Target, a DUF861 domain-containing protein from Alphaproteobacteria: MTETRLDYERDGTTYVGEWAADVGAWRVHYDEWEFCHVLEGVCELTPDGGAPQRYTAGDSFVIEPGFSGVWRVVEPMRKRFVVRIG

Starting binder, a nanobody numbered sequentially along its chain: QVQLVESGGGLVQAGGSLRLSCAASGIDFNLFAVAWYRQDPGKQRALVARISVLGETTYDDSVKGRFTISRDNAKNTVHLQMNSLKPEDTAVYYCNALDAFRKKEYWGQGTQVTVSS

Here is the predicted structure of the unmutated complex.
Amino acid sequence: MTETRLDYERDGTTYVGEWAADVGAWRVHYDEWEFCHVLEGVCELTPDGGAPQRYTAGDSFVIEPGFSGVWRVVEPMRKRFVVRIG
Amino acid sequence: QVQLVESGGGLVQAGGSLRLSCAASGIDFNLFAVAWYRQDPGKQRALVARISVLGETTYDDSVKGRFTISRDNAKNTVHLQMNSLKPEDTAVYYCNALDAFRKKEYWGQGTQVTVSS
């Protein structure tokens, strides 16, 4: 289960909000740019053909357009994010 | 799987009102811009009203002051209140949902609105 709460939008191209998720894993593909700041929990992002990248509370990272791989939530997590489209 | 289901269409006399509803399953509308489109036979779908993710609305000039779009994210629904209906409002009305992030678009199957003279 995931929940997203948006609190800012601009020109249909920039969104800011908070995301929470329970334990699970799923495939993702990003056409958008996303900055993430982990507030709680643990996740691992595994790029296709690459090694898992693990993030926990206090970590920040960027997902570049073109990313494909698996998003795995290892411990129930929350993050703050900025998404830019286009 | 994603489904958008429109309801509330039907036959109404000119000057009357209808309330259309669009209920979603398989997606969470709070991340979607949602719109109503309408289509006359043989024509392309035309925008009627749109509501953004945070609630900003836009309307086609022909319906301003008569139609109101609203969203209820808790019930995962969007509504179109149609007042002062005219025969030219007769069309199939479609719910459209556009994912704010992935720009993925979903359509309902449509509901017929017929306004008699």

The site is mostly strand, formed by target T4, L6, D7, Y8, E9, Y15, H29, Y30, F81, V83 and I85, with G12 and E32 in loops. All structures and outcomes here are computed, and none has been checked by experiment. Every mutation is in the binder, and each mutant is built on and compared with the best design so far. At first that is the starting nanobody, which cannot be placed on the target with confidence.

What happens with L54→N in CDR2 and F101→Y in CDR3, where neither original residue has known contacts?

Result: The mutant underperforms in silico. Both side chains become more polar, but with no reliable pose before or after, contacts cannot explain the decline.

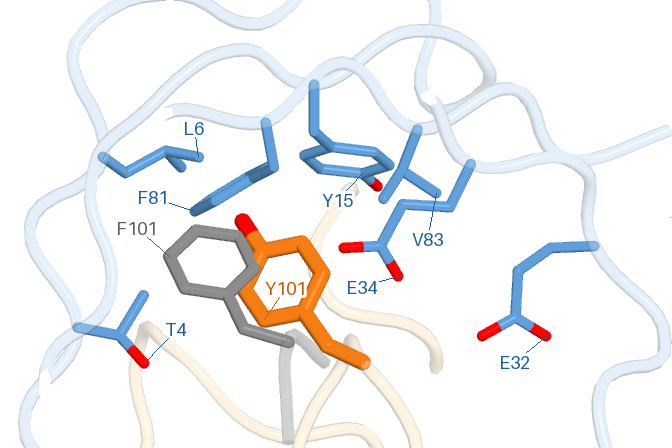
F101→Y near target L6, Y15, E32 and F81, with the old binder laid onto the new pose; old side chains are gray, new ones orange and target residues blue. Throughout, dashed lines are the polar contacts of just the one model drawn; the description keeps to bonds found in a majority of the models.

How do S52→Q in CDR2 and F101→L fare, again with no known contacts to start from?

Result: The predicted effect is negative. A longer polar side chain at 52 and an aliphatic one at 101 leave the placement unresolved, so the cause is unclear.

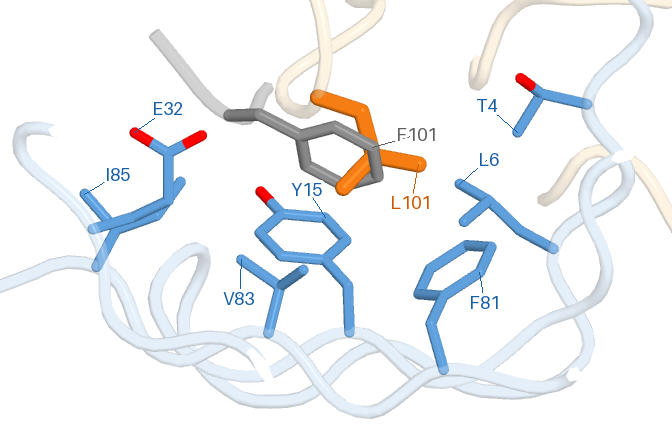
F101→L with target L6, Y15, F81, V83 and I85.

What if two phenylalanines of the unplaced binder change together, F32→Y in CDR1 and F101→W?

Result: The pair is predicted to strengthen binding greatly, and both mutations are carried forward. In the well-defined pose that emerges, W101 lies against target E32, F81, V83 and I85 and hydrogen-bonds to E32. An indole suits such a spot, offering a broad hydrophobic face and an NH donor. Binder Y32 makes no lasting target contact, though an indirect contribution cannot be excluded.

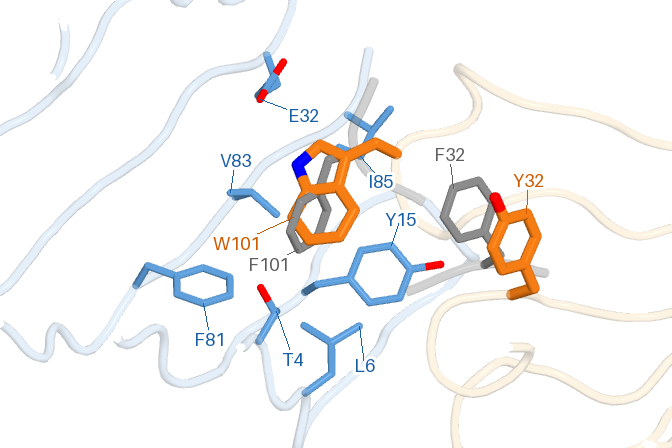
F101→W and F32→Y with target E32, F81, V83 and I85.

In CDR2, V53 rests on target Y15, while L54 lies along target D7, Y8 and E9 and forms a backbone hydrogen bond to E9. What do V53→S and L54→D do?

Result: The mutant underperforms badly in silico and has no dependable pose. Both positions give up hydrophobic surface, and the aspartate may also be repelled by the acidic target strand.

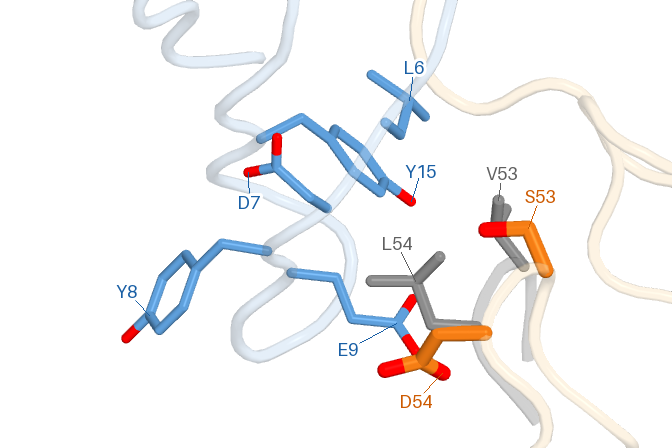
L54→D and V53→S, overlaid on the earlier pose, with target D7, Y8, E9 and Y15.

With the same contacts at stake, what is the effect of V53→T and L54→K?

Result: The predicted effect is strongly negative, and the placement becomes uncertain. Threonine keeps valine's shape and lysine complements the nearby acids, which suggests that neither feature makes up for lost nonpolar packing.

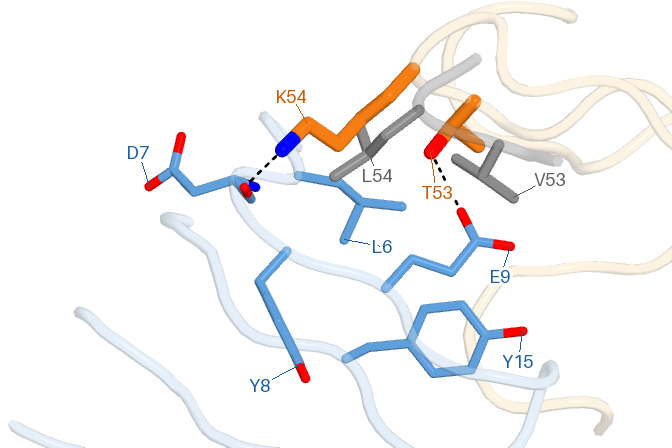
L54→K and V53→T with target D7, Y8, E9 and Y15.

Suppose L54→K, beside target D7 to E9, comes with A100→V, at a CDR3 residue touching target Y15. What follows?

Result: Binding is predicted to weaken sharply, with no clear pose. The leucine's packing may be missed, valine may crowd the tyrosine, or both.

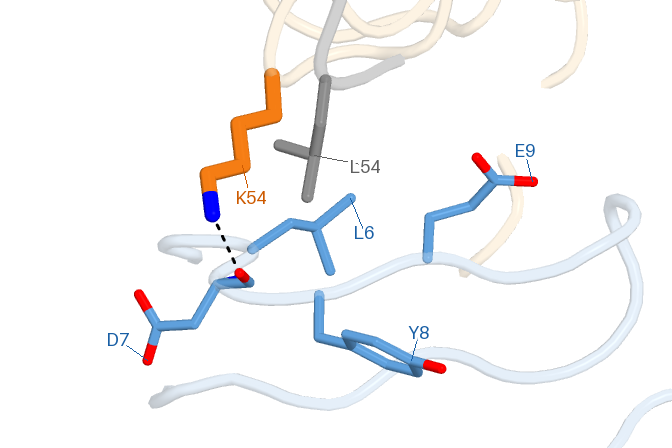
L54→K with target L6, D7, Y8 and E9.

W101 covers target F81, V83 and I85 and hydrogen-bonds to target E32, with which binder K103 forms a salt bridge. How do W101→N and K103→R compare?

Result: This mutant falls far short in silico and loses its defined placement. Arginine preserves the charge, so the likelier cause is that asparagine is too small and polar to cover the hydrophobic patch.

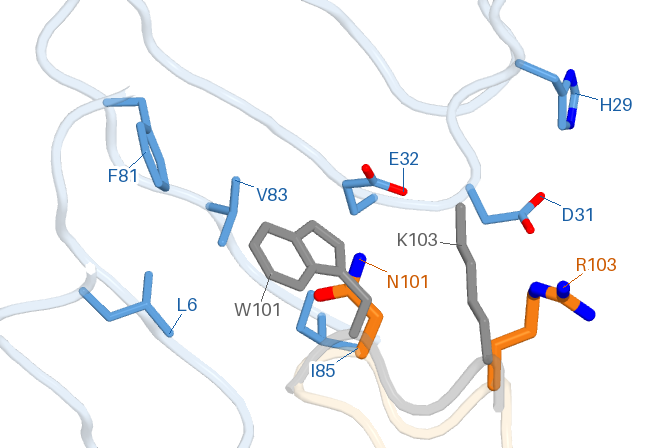
W101→N and K103→R, overlaid on the earlier pose, with target E32, F81, V83 and I85.

L54 lines the target's D7 to E9 stretch, and CDR2's E56 sits near the like charge of target E9. What comes of L54→F with E56→D?

Result: The predicted effect is heavily negative, leaving no trustworthy pose. Aspartate retains the like charge, and phenylalanine, though hydrophobic, may be the wrong shape for leucine's place.

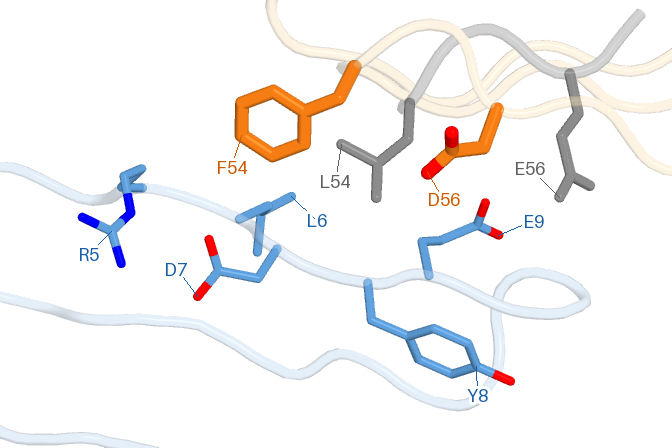
L54→F and E56→D with target L6, D7, Y8 and E9.

What about L54→Y, along that same strand, together with R102→L, at a CDR3 residue leaning on target I85?

Result: The mutant underperforms by a wide margin in silico and cannot be placed reliably. A ring may again fit poorly at 54, and the binder also gives up a positive charge near an acidic site.

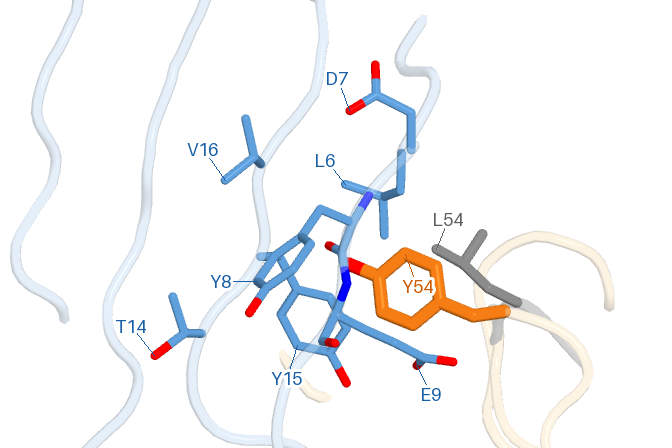
L54→Y, overlaid on the earlier pose, with target D7, Y8, E9 and Y15.

L54 packs against target E9, and E56 brings its own negative charge close to it. How does the binder respond to L54→H and E56→K?

Result: A large weakening of binding is predicted, and the pose is no longer clear. Lysine should remove the repulsion, so suspicion falls on the polar ring at 54, although the mutations are not separated.

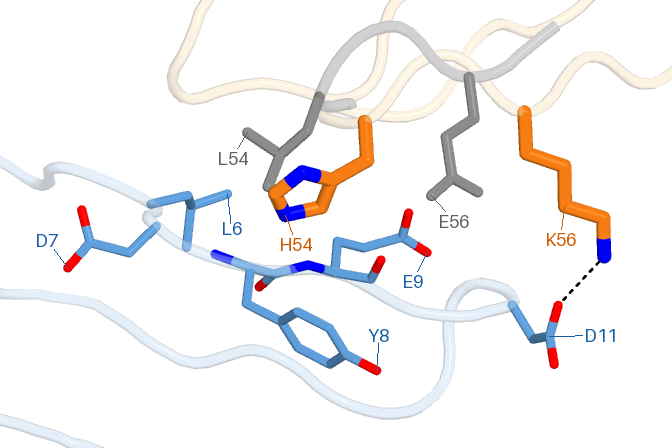
L54→H and E56→K with target D7, Y8, E9 and D11.

What is the effect of L54→T, on the strand contact, with K103→N, at the salt bridge to target E32?

Result: It is strongly negative in the prediction, with no settled pose. Threonine offers less packing surface and asparagine cannot form a salt bridge, and either loss could matter.

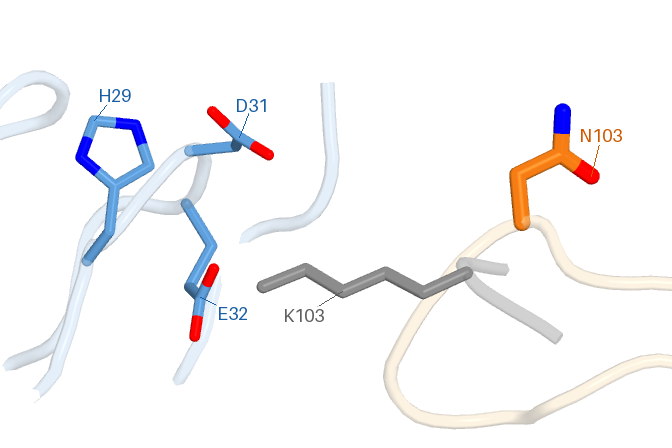
K103→N, overlaid on the earlier pose, with target H29, D31 and E32.

N30 in CDR1 only grazes target T4, and V53 rests on target Y15. What do N30→H and V53→P bring?

Result: The mutant outperforms in silico and becomes the best design so far. H30 hydrogen-bonds to the backbone of target T4, and P53 contacts target L6 as well as Y15. Histidine probably reaches further than asparagine, while proline stays nonpolar and may stiffen CDR2. Their shares of the gain are unknown.

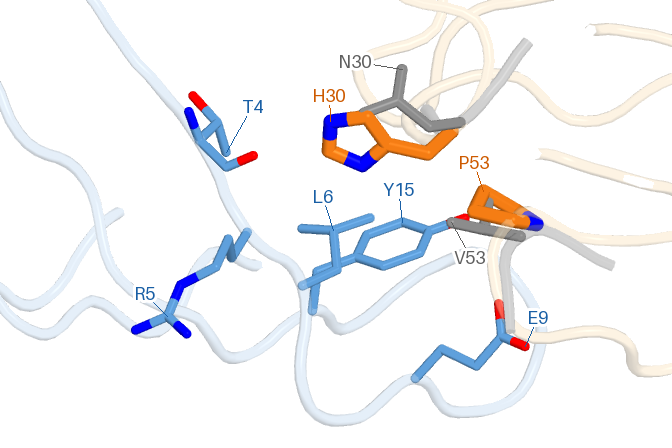
V53→P and N30→H with target T4, L6 and Y15.

S52 hydrogen-bonds to target E9, and L54 now spans target L6 to E9, keeping its backbone bond. Where do S52→E and L54→P lead?

Result: Binding is predicted to weaken greatly, and the placement turns unreliable. Glutamate replaces a hydrogen-bond partner of E9 with a like charge, and proline may distort the backbone that pairs with the strand.

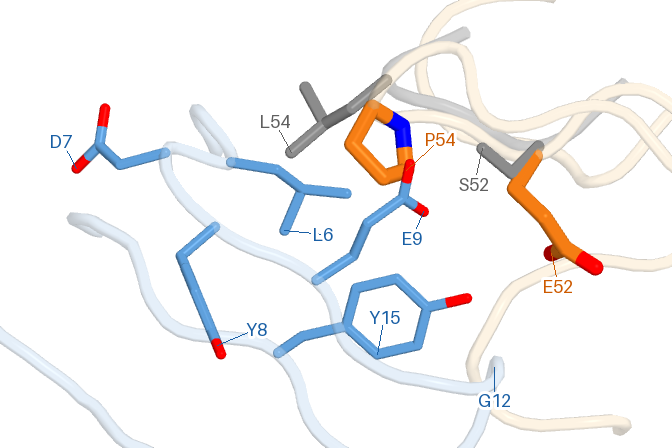
L54→P and S52→E, overlaid on the earlier pose, with target L6, D7, Y8 and E9.

P53 sits against target L6 and Y15, and E56 touches target E9 despite their shared charge. How do P53→Y and E56→N fare?

Result: They underperform severely in silico, yielding no firm pose. Neutralizing 56 should ease repulsion, so the more plausible problem is tyrosine's bulk where a compact residue sat.

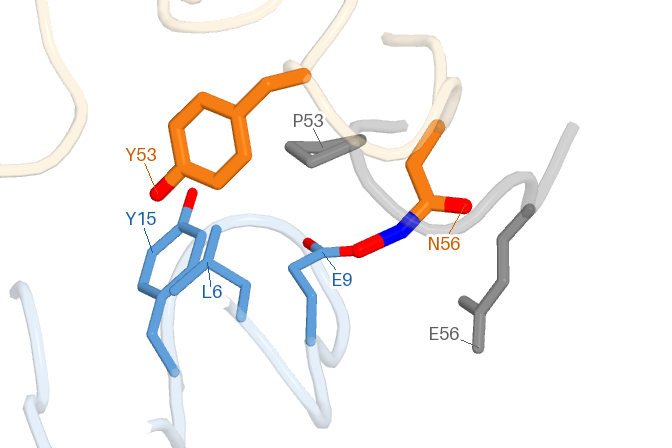
P53→Y and E56→N with target L6, E9 and Y15.

A100 touches target Y15, while R102 contacts target I85 and hydrogen-bonds to the backbone of target G12. What happens with A100→V and R102→Y?

Result: The predicted effect is negative and large. V100 still meets Y15 and Y102 still bonds to G12, but the I85 contact at 102 goes, and W101 loses target F81 and V83. Changing both of its neighbors seems to shift the tryptophan away from that patch.

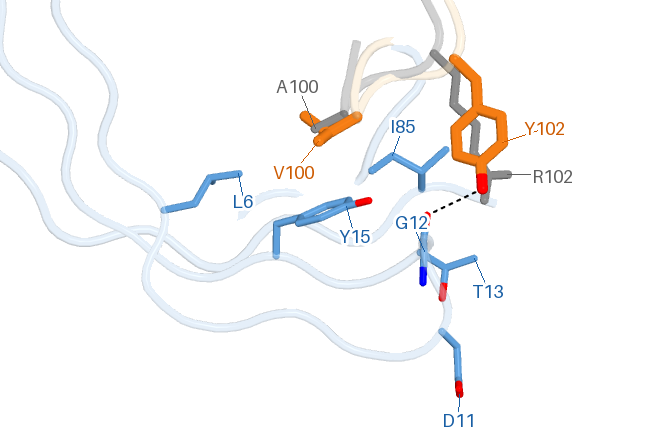
R102→Y and A100→V with target G12, Y15 and I85.

L31 in CDR1 lies on target T4 and L6, and A100 on target Y15. What do L31→F and A100→E do?

Result: The pair is predicted to weaken binding substantially, and no pose stands out. Both side chains grow, which may overfill the interface, and glutamate puts a charge at a nonpolar contact.

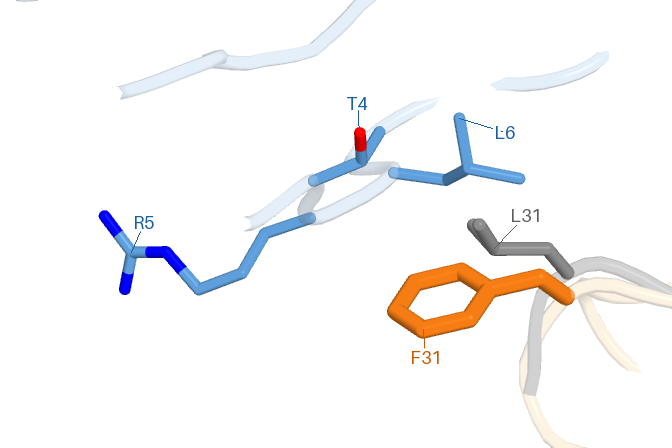
L31→F, overlaid on the earlier pose, with target T4, R5 and L6.

P53 and L54 together cover target L6 to E9 and Y15. What is the outcome of P53→S with L54→V?

Result: The mutant underperforms markedly in silico, with its placement in doubt. Serine is polar and flexible, and valine is shorter than leucine, so both plausibly loosen CDR2's packing.

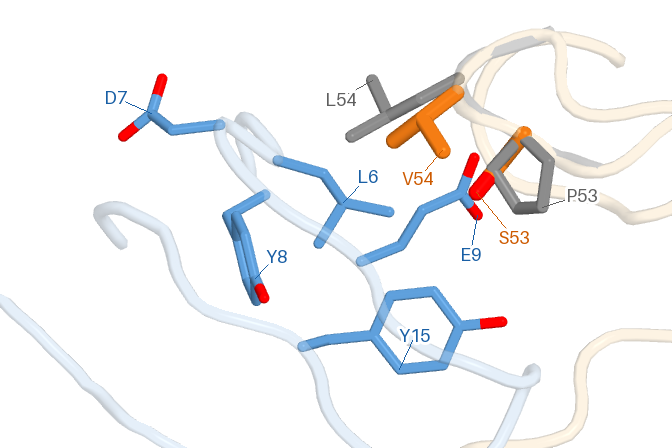
L54→V and P53→S, overlaid on the earlier pose, with target L6, Y8, E9 and Y15.

V34 in CDR1 has no regular target contact, and E56 lies against target E9. How do V34→M and E56→K compare?

Result: The predicted effect is negative. K56 forms a salt bridge with target D11, and M34 stays off the target. Binder P53, W101 and K103 gain contacts with target E9, Y15 and D31, respectively, but P53 and A100 leave Y15, and L54 loses its backbone bond to E9. This rearrangement may cost more than the salt bridge returns.

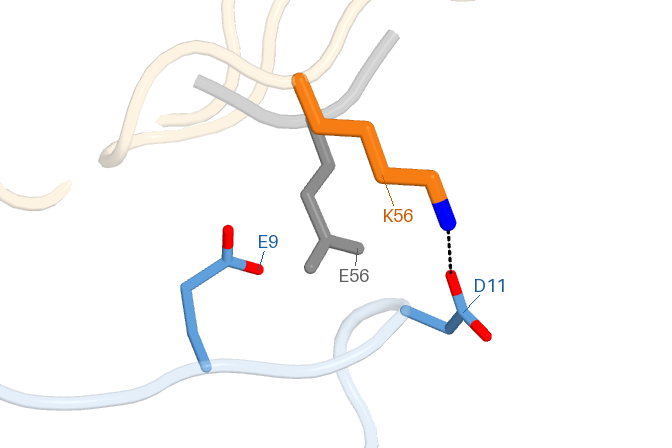
E56→K with target E9 and D11.

What if E56→K, beside target E9, is paired with D99→H, at a CDR3 residue with no consistent target contact?

Result: This combination is predicted to strengthen binding, and both mutations are kept. K56 merely brushes E9, and H99 makes no stable contact. W101 gains target Y15, and R102 exchanges its bond to target G12 for a salt bridge with target E32, while P53 loses Y15 and L54 loses target D7. Removing two acids may suit this acidic site, but E56→K also appears in mutants that underperform, so it cannot be credited alone.

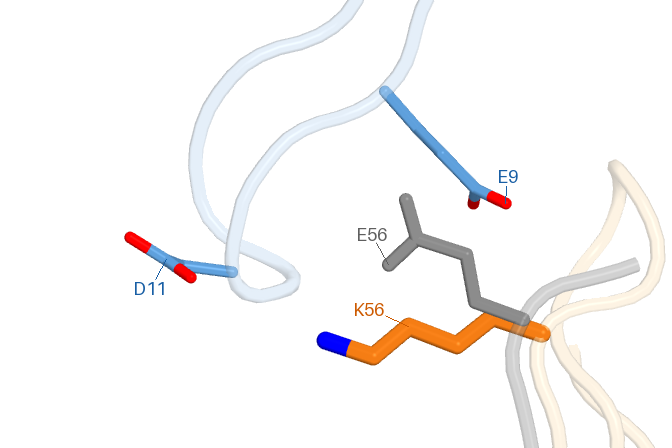
E56→K with target E9 and D11.

The best design overall carries N30→H, F32→Y, V53→P, E56→K, D99→H and F101→W. It far outperforms the start in silico and has a confidently predicted interface: QVQLVESGGGLVQAGGSLRLSCAASGIDFHLYAVAWYRQDPGKQRALVARISPLGKTTYDDSVKGRFTISRDNAKNTVHLQMNSLKPEDTAVYYCNALHAWRKKEYWGQGTQVTVSS

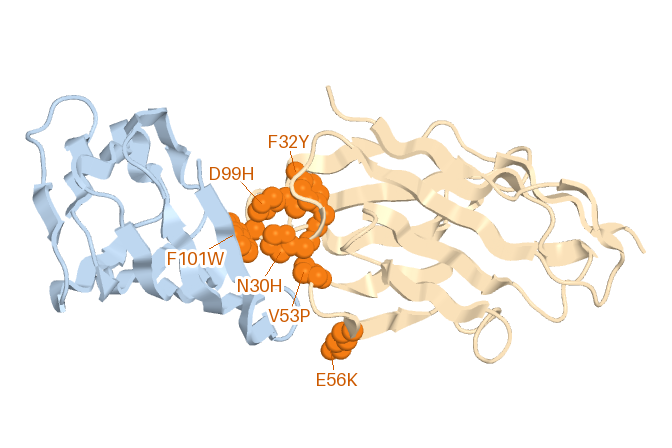
The final complex, with the target pale blue, the binder pale orange and side chains that differ from the start as orange spheres.

The predictions favor a large aromatic at binder position 101, where tryptophan covers target L6, Y15, E32, F81, V83 and I85. Beside it, they favor a small alanine at 100 against target Y15 and arginine at 102 to pair with target E32. In CDR2 they favor a small hydrogen-bonding serine at 52 for target E9, a compact nonpolar proline at 53 on target L6, and leucine at 54, which packs against target L6, Y8 and E9 and bonds to E9 through its backbone. In CDR1, H30 and L31 hold target T4 by hydrogen bonding and packing.

Since mutations always come in pairs, these preferences are inferences. The predictions argue against replacing L54, as every mutant that does so underperforms. They also disfavor polar or bulky residues at 53, larger ones at 100, a small polar one at 101, and added negative charge near target D7 and E9.